Designing a minibinder for a Spirosoma LytTR family transcriptional regulator

Target sequence: MVFCLKHEPDLSNQLLNWPPLRVYSAISGHQWLTTADLVYLAGEHNYSWLHWADGSRILIPYTLKRMQTQLPPTSFIRLHRSFVVNRKFVERVETHPTANHQLYLCTGTSLPISRKRWSIVRGQLKLVKVGIGTDR

Starting binder sequence: SFYFIPPPGTSDKEARRLFAEFLEREIARLKAKKRRTDEEEDFIDAAETFLDWYNNGGGDLADQDQ

A model of the two together, with the target as the first chain:
């Protein structure tokens, strides 16, 4: 089955107004990165990858749980113990009868949704089933 | 600095290795200062936690990237 977002939500106001992440770079020193273009986070053990819309990625020594507390809660949705996504970039979800469901991003990446989180994620993203009376 | 930008095309395993090297240098730099902010102390704690995992076999466990 395929599911899509019902509406583009007003989350863009919270996302645009959220304080930027304070990060440090050997190249540019202190810089402020907006969460508006942060696409998804991947947690590994006790550290995280952060992935931006321009294809850049960074490593930080903080857990996914800790990073999520610094992000706009209506925009950043926990899909899996290892993944948090910015709903702004979600294109669709494809469900699977026996495995994790797949969430597809407009950036071309797909992320798993754990089966135990599916009901919650579907509600948080306000997903609707596609393919019933949609032509025309 | 608190974050690491791996070179483009770097494998996950190689990026983690370079990240460990980056964290070791940053910890040494911060510990050499007379005073540190709370943010800097939080970073040291988090970075040392990563390095403990990495140096005690974590790097070998992550070599399944191929």
């Amino acid at each position: 089955m395929v599911f899509c977002l019902k509406h583009e939500p007003d989350l863009s106001n919270q996302l645009l107004n959220w304080p930027p992440l304070r990060v440090y770079s050997a190249i540019s020193g202190h810089q402020w990165l907006t969460t508006a273009d942060l696409v998804y986070l991947a947690g590994e053990h006790n550290y995280s990858w952060l992935h931006w819309a321009d294809g850049s990625r960074i490593l930080i020594p903080y857990t996914l749980k800790r990073m999520q507390t610094q992000l706009p809660p209506t925009s950043f949705i926990r899909l899996h113990r290892s993944f948090v996504v910015n709903r702004k970039f979600v294109e669709r979800v494809e469900t699977h009868p026996t495995a994790n469901h797949q969430l597809y991003l407009c950036t071309g990446t797909s992320l798993p949704i754990s089966r135990k989180r599916w009901s919650i994620v579907r509600g948080q993203l306000k997903l609707v089933k596609v393919g019933i009376g949609t032509d025309r | 600095s608190f974050y690491f930008i791996p070179p483009p095309g770097t494998s996950d395993k190689e990026a983690r290795r370079l990240f460990a090297e980056f964290l070791e240098r940053e910890i040494a730099r911060l510990k050499a200062k007379k005073r540190r902010t709370d943010e800097e102390e939080d970073f040291i704690d988090a970075a040392e936690t990563f390095l403990d995992w990495y140096n005690n076999g974590g790097g070998d466990l992550a070599d399944q990237d191929q």

Every structure and outcome below is a computed prediction rather than a laboratory measurement.

1. Q: With the starting binder as the baseline, what do A15L in its first helix and W53Y in its second do? A: The mutant underperforms by a wide margin in silico, and neither change is kept. Ala15 rests on target Trp49; the bulkier leucine also reaches Arg57 and Leu59. Tyr53 keeps the tryptophan's contacts with target His45 and Tyr47. The binder shifts, however, and its Phe2 and Phe4 lose their packing, perhaps because position 15 has little spare room.

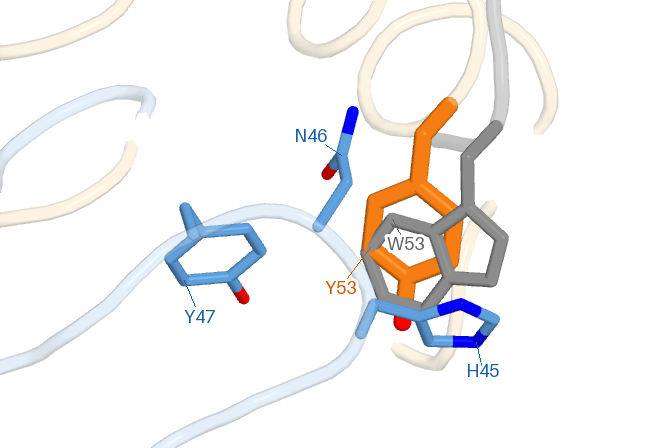
W53Y beside target His45, Asn46 and Tyr47, with the old side chain gray, the new one orange and target residues blue. Throughout, dashed lines are the polar contacts of just the one model drawn; the discussion ignores those that don't recur across predictions.

2. Q: How does the binder fare with F2Y near its N-terminus and F19W in the first helix? A: It is expected to be a much weaker binder, so the baseline stands. Tyr2 loses the phenylalanine's contact with target Tyr24. Trp19 still covers target Leu59, Ile60 and Pro61 and adds Tyr47, but binder Leu23 comes off Pro61. The larger ring may disturb neighboring packing.

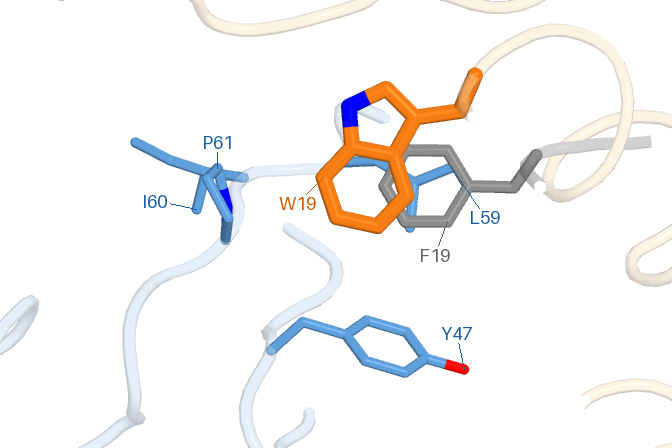
F19W with target Tyr47, Leu59, Ile60 and Pro61.

3. Q: What follows from A15Y and F50W, one in each of the first two helices? A: This mutant badly underperforms in silico and is dropped. In the baseline, Ala15 lies against target Trp49 and Phe50 against target Tyr47. No reliable binding arrangement emerges with the larger rings, so crowding is only a guess.

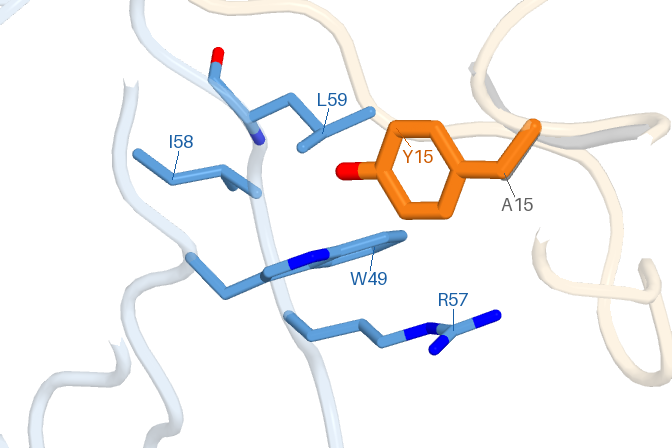
A15Y, overlaid on the baseline pose, near target Trp49, Arg57, Ile58 and Leu59.

4. Q: What if F2Y is paired with D12N, at the start of the first helix? A: The mutant performs about as well as the baseline in silico and does not replace it. Tyr2 leaves target Tyr24 and only grazes Pro61. Asn12 stays against target Trp49 and trades the aspartate's salt bridge to Arg57 for a hydrogen bond. Both changes seem tolerable, which points toward F19W as the problem in mutant 2.

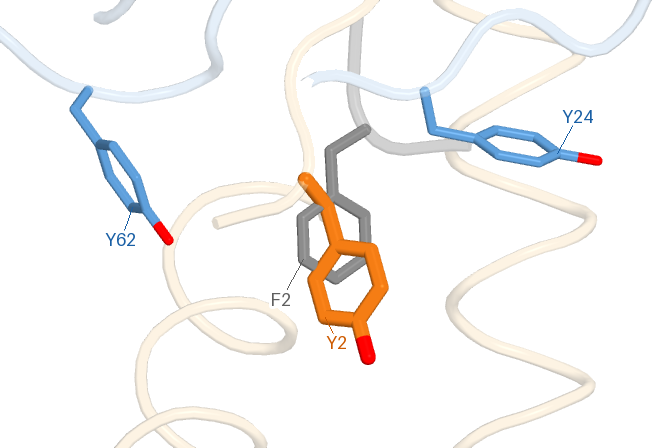
F2Y with target Tyr24 and Tyr62.

5. Q: How do S11G, in the loop before the first helix, and F19Y work out? A: A far weaker binder is expected, and the baseline is retained. Ser11 only brushes target Arg57, whereas Phe19 sits on the nonpolar Leu59, Ile60 and Pro61. The mutant cannot be placed with confidence. A hydroxyl might be costly on that patch, or glycine might loosen the loop.

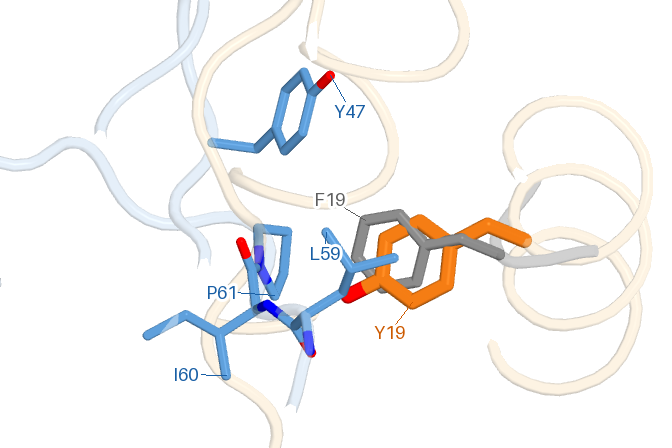
F19Y, overlaid on the baseline pose, with target Tyr47, Leu59, Ile60 and Pro61.

6. Q: What comes of S1W at the N-terminus together with W53T in the second helix? A: The pair heavily underperforms in silico and is discarded. Ser1 hardly meets the target, while Trp1 makes backbone hydrogen bonds with target Arg22 and Tyr24 and lies against Val23, Tyr62, Arg66 and Gln70. Thr53 hydrogen-bonds to target Asn46 but gives up the tryptophan's packing on His45 and Tyr47. Binder Arg16 also loses its salt bridge to target Glu44. The new terminal contacts apparently cannot offset these losses.

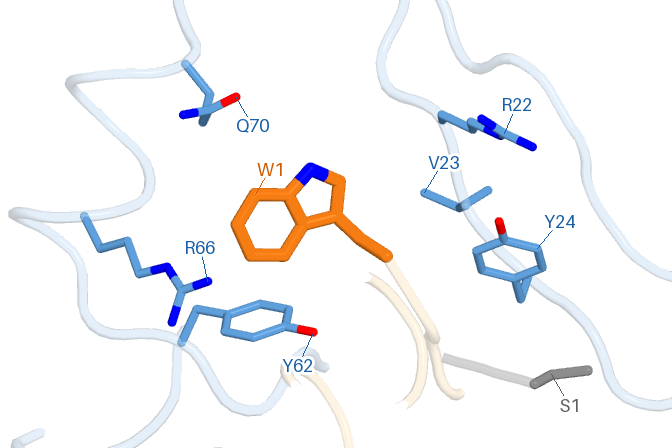
S1W, with the old binder overlaid on the new pose, among target Arg22, Val23, Tyr24, Tyr62, Arg66 and Gln70.

7. Q: What is the effect of Y3W and I5E, both in the binder's short strand? A: The mutant is expected to be a stronger binder and becomes the baseline. Tyr3 touched target Val23, Ser25 and Ile58 and hydrogen-bonded to Gln31. Trp3 occupies a hydrophobic pocket of target Leu21, Val23, Leu50, Ile58, Ile60 and Met67, and its backbone pairs with Tyr24. Where Ile5 only touched target Ile58, Glu5 adds hydrogen bonds to Gln31 and Ser56 and backbone bonds to Tyr24 and Ala26. Nonpolar and polar groups now seem better matched to their surroundings, though the credit cannot be divided.

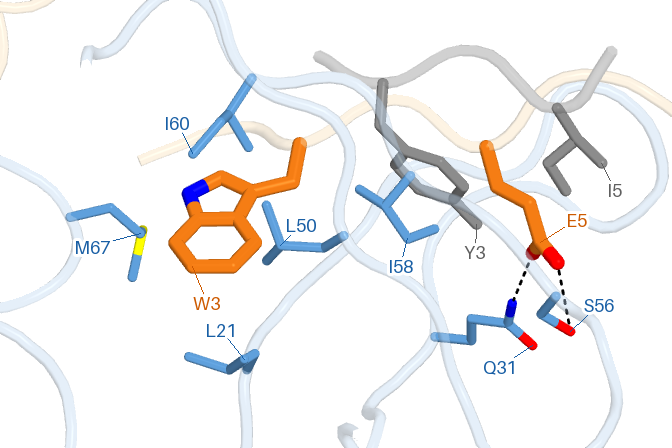
Y3W and I5E with target Leu21, Gln31, Leu50, Ser56, Ile58, Ile60 and Met67.

8. Q: How do the strand changes F4L and E5R compare with this baseline? A: They underperform in silico and are not kept. Leu4 retains the backbone bond to target Leu59 but loses the ring's packing on Tyr24 and Ala26. Arg5 merely touches target Ile58, with none of the glutamate's hydrogen bonds. A long, positive side chain probably fits poorly where a carboxylate accepted bonds from target Gln31 and Ser56.

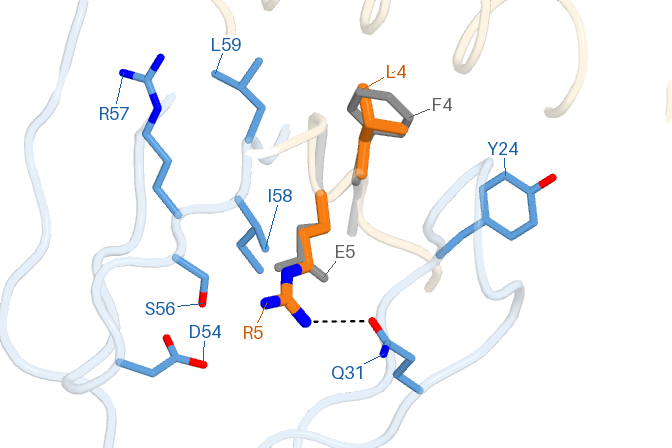
F4L and E5R near target Tyr24, Gln31, Ser56, Ile58 and Leu59.

9. Q: What happens with F4H in the strand and L23Q in the first helix? A: Expect a much weaker binder; the baseline holds. His4 keeps the backbone bond to target Leu59 but no longer covers Tyr24 and Ala26. Gln23 scarcely reaches target Pro61, which the leucine lay against. Binder Glu5 also loses its bonds to target Ala26 and Ser56. Both changes put polar groups at hydrophobic contacts, a plausible cause.

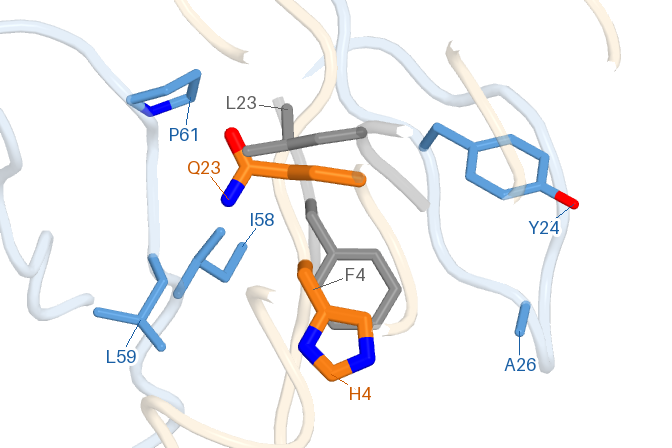
F4H and L23Q with target Tyr24, Ala26, Ile58, Leu59 and Pro61.

10. Q: How does the strand respond to F4Y and E5F? A: In silico the mutant underperforms, so both changes are left behind. Tyr4 stays on target Tyr24 but loses Ala26. Phe5 lies against target Ser25, Ser56 and Ile58, yet its ring cannot reproduce the glutamate's hydrogen bonds to Gln31 and Ser56. Binder Pro7 also lifts off target Ala26 and Ile27. Extra hydrophobic surface seems a poor substitute for polar bonding here.

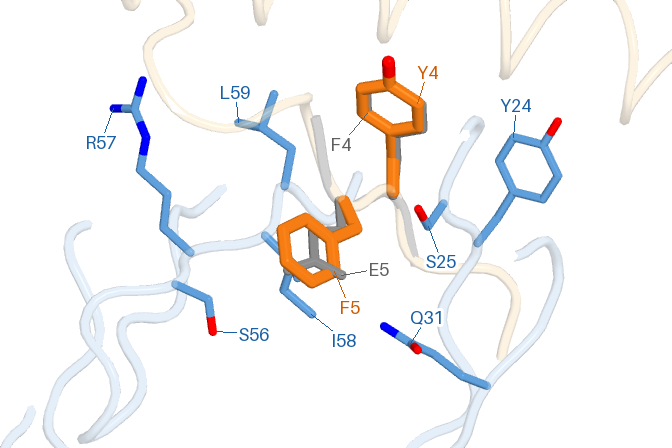
F4Y and E5F near target Tyr24, Ser25, Gln31, Ser56 and Ile58.

11. Q: What do the helix changes F19I and F50G bring? A: The result is expected to be a far weaker binder and is set aside. Ile19 touches target Tyr47 and Leu59 but abandons Ile60 and Pro61. Gly50 offers target Tyr47 a backbone hydrogen bond in place of ring packing, and glycine tends to destabilize helices. Binder Trp3 also loses part of its pocket, suggesting that the helices help seat the strand.

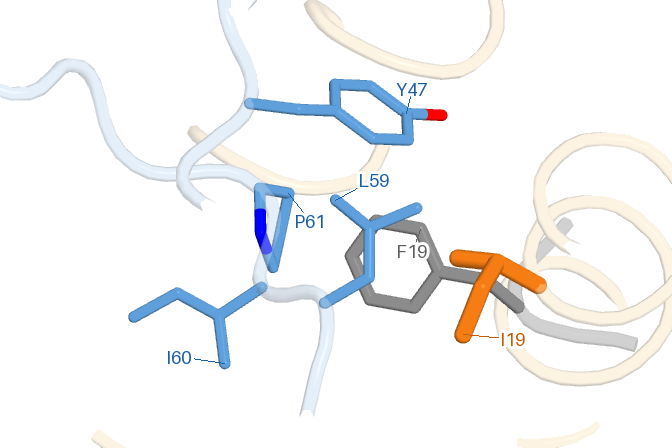
F19I with target Tyr47, Leu59, Ile60 and Pro61.

12. Q: How do L23I in the first helix and W53S in the second fare? A: They underperform in silico, leaving the baseline in place. Ile23 preserves the contact with target Pro61. Ser53 exchanges packing on target His45 and Tyr47 for a hydrogen bond to Asn46, and binder Arg16 loses its salt bridge to target Glu44. The same happens with Thr53 in mutant 6, so a small polar residue likely leaves this edge undersupported.

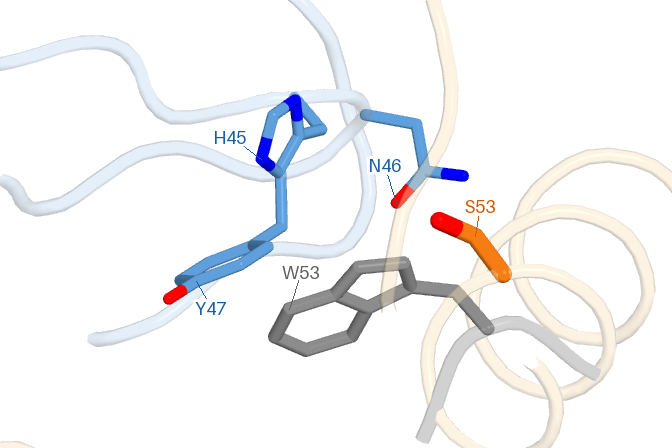
W53S beside target His45, Asn46 and Tyr47.

13. Q: What about S11W in the loop with F43W in the second helix? A: This mutant falls far below the baseline in silico and is not carried forward. Ser11 was barely in contact with target Arg57, and Phe43 rested on target Pro61. With the tryptophans there is no dependable model of the complex, so contacts cannot show which is responsible.

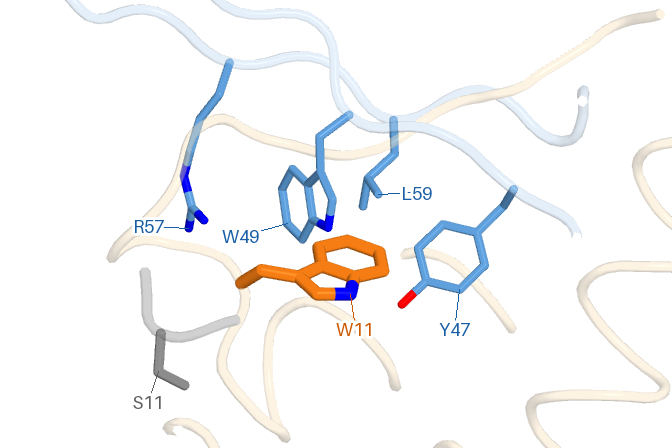
S11W, overlaid on the baseline pose, near target Tyr47, Trp49, Arg57 and Leu59.

14. Q: What results from E5D in the strand plus D12N in the first helix? A: It is expected to be a much weaker binder, and the baseline continues. Asp5 contacts only target Ser25, losing the bonds to Tyr24, Ala26, Gln31 and Ser56. Asn12 hydrogen-bonds to target Arg57 but leaves Trp49. Since D12N is tolerated in mutant 4, suspicion falls on the aspartate, which has glutamate's charge but lacks its reach.

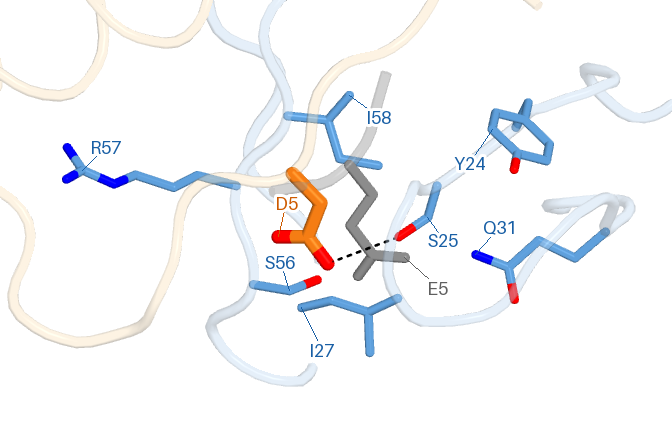
E5D near target Tyr24, Ser25, Gln31, Ser56 and Ile58.

15. Q: How does the binder take S1N at its tip and F4R in its strand? A: It underperforms in silico, and neither change survives. Asn1, like the serine, makes only glancing contact. Arg4 finds no stable partner, losing the packing on target Tyr24 and Ala26 and the backbone bond to Leu59. The binder shifts, and its Trp3 separates from target Leu21, Val23 and Tyr24. Phe4 appears to help hold the whole strand in position.

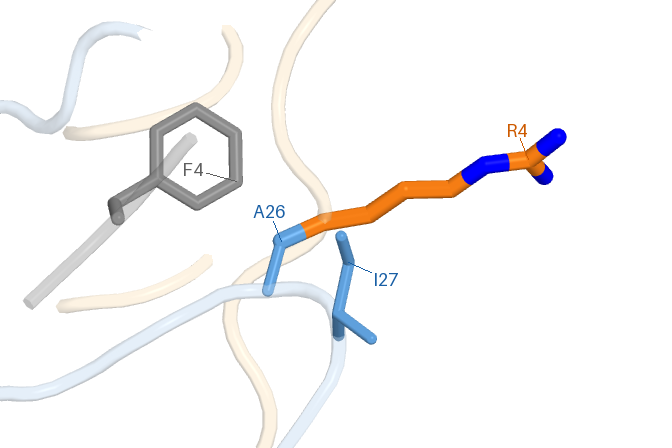
F4R, with the old binder overlaid on the new pose, near target Ala26 and Ile27.

16. Q: What do F19M in the first helix and L61F in the third do? A: A far weaker binder is expected, so the baseline is unchanged. Met19 keeps target Leu59 and Ile60 but loses Pro61, and binder Asp12 ends up near the like-charged target Glu44. Binder position 61 has no lasting target contact with either residue. Flexible methionine may fill the patch less well than a flat ring, although Phe61 could affect the binder's fold.

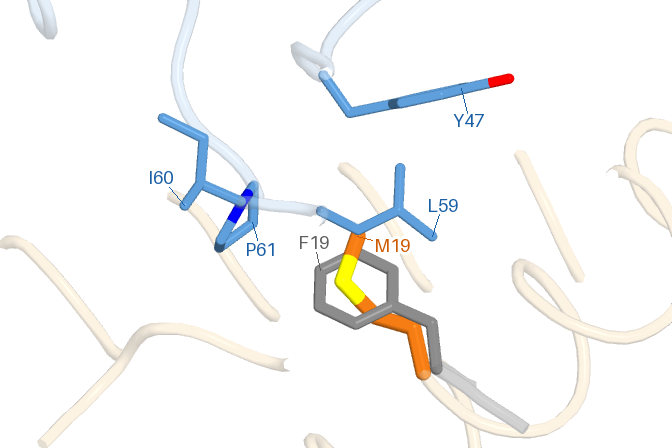
F19M with target Tyr47, Leu59, Ile60 and Pro61.

17. Q: What is the outcome of P6A and P7F, in the loop after the strand? A: The mutant underperforms in silico and is passed over. Position 6 only skims the target before and after. Phe7 keeps the proline's contact with target Ile27 but loses Ala26, and binder Glu5 loses its backbone bond to target Tyr24. The rigid prolines may help shape the strand's exit.

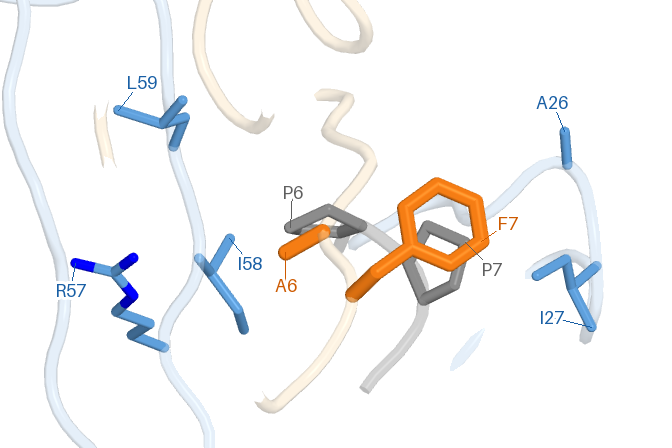
P6A and P7F near target Ala26, Ile27, Arg57, Ile58 and Leu59.

18. Q: How do W3Y in the strand and D12N in the first helix perform together? A: The mutant outperforms the baseline in silico and replaces it. Tyr3 keeps the tryptophan's pocket contacts and backbone bond to target Tyr24. Asn12 stays on target Trp49, with a hydrogen bond to Arg57 replacing the salt bridge, and binder Phe43 gains target Tyr62. These small differences do not clearly explain the gain. Tyrosine now fills a pocket it largely missed at the start, suggesting that Glu5 helps position the strand.

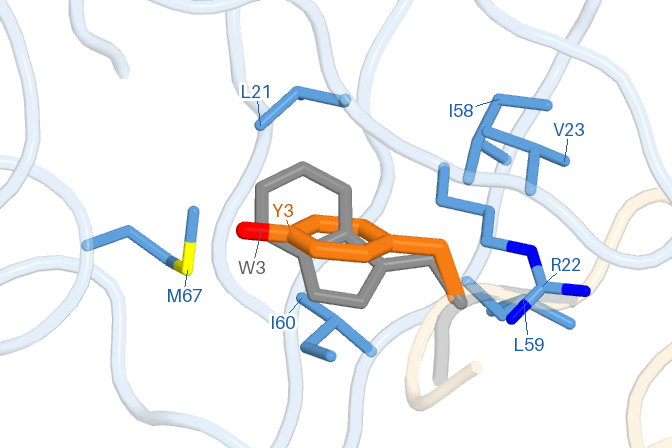
W3Y among target Leu21, Val23, Ile58, Ile60 and Met67.

Mutant 18 is the best design overall. It differs from the start only by I5E and D12N, and is expected to be a much stronger binder, with a confidently modelled interface.

Final binder sequence: SFYFEPPPGTSNKEARRLFAEFLEREIARLKAKKRRTDEEEDFIDAAETFLDWYNNGGGDLADQDQ

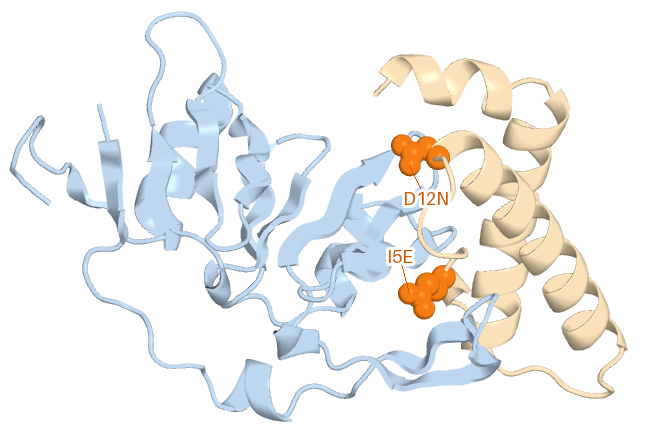
The whole final complex, with the target pale blue, the binder pale orange and the side chains changed from the start as orange spheres.

The predictions favor a binder strand that pairs with target Tyr24, Ala26 and Leu59. It needs tyrosine or tryptophan at position 3 for the hydrophobic pocket, phenylalanine at 4 over target Tyr24 and Ala26, and glutamate at 5 to reach target Gln31 and Ser56. Prolines at 6 and 7 follow it.

In the helices, the predictions favor Phe19, Leu23, Phe43 and Ala46 around target Pro61, a small residue at 15 against target Trp49, and Phe50 and Trp53 over target Tyr47. Binder Arg16 and Asp42 form salt bridges with target Glu44 and Arg66, respectively, while neutral asparagine at 12 suffices for target Arg57.

Because changes come in pairs, individual blame remains an inference. Still, the predictions argue against replacing binder Phe4 or Phe19, putting a shorter, positive or aromatic residue in place of Glu5, enlarging Ala15, or trading Trp53 for a small polar side chain.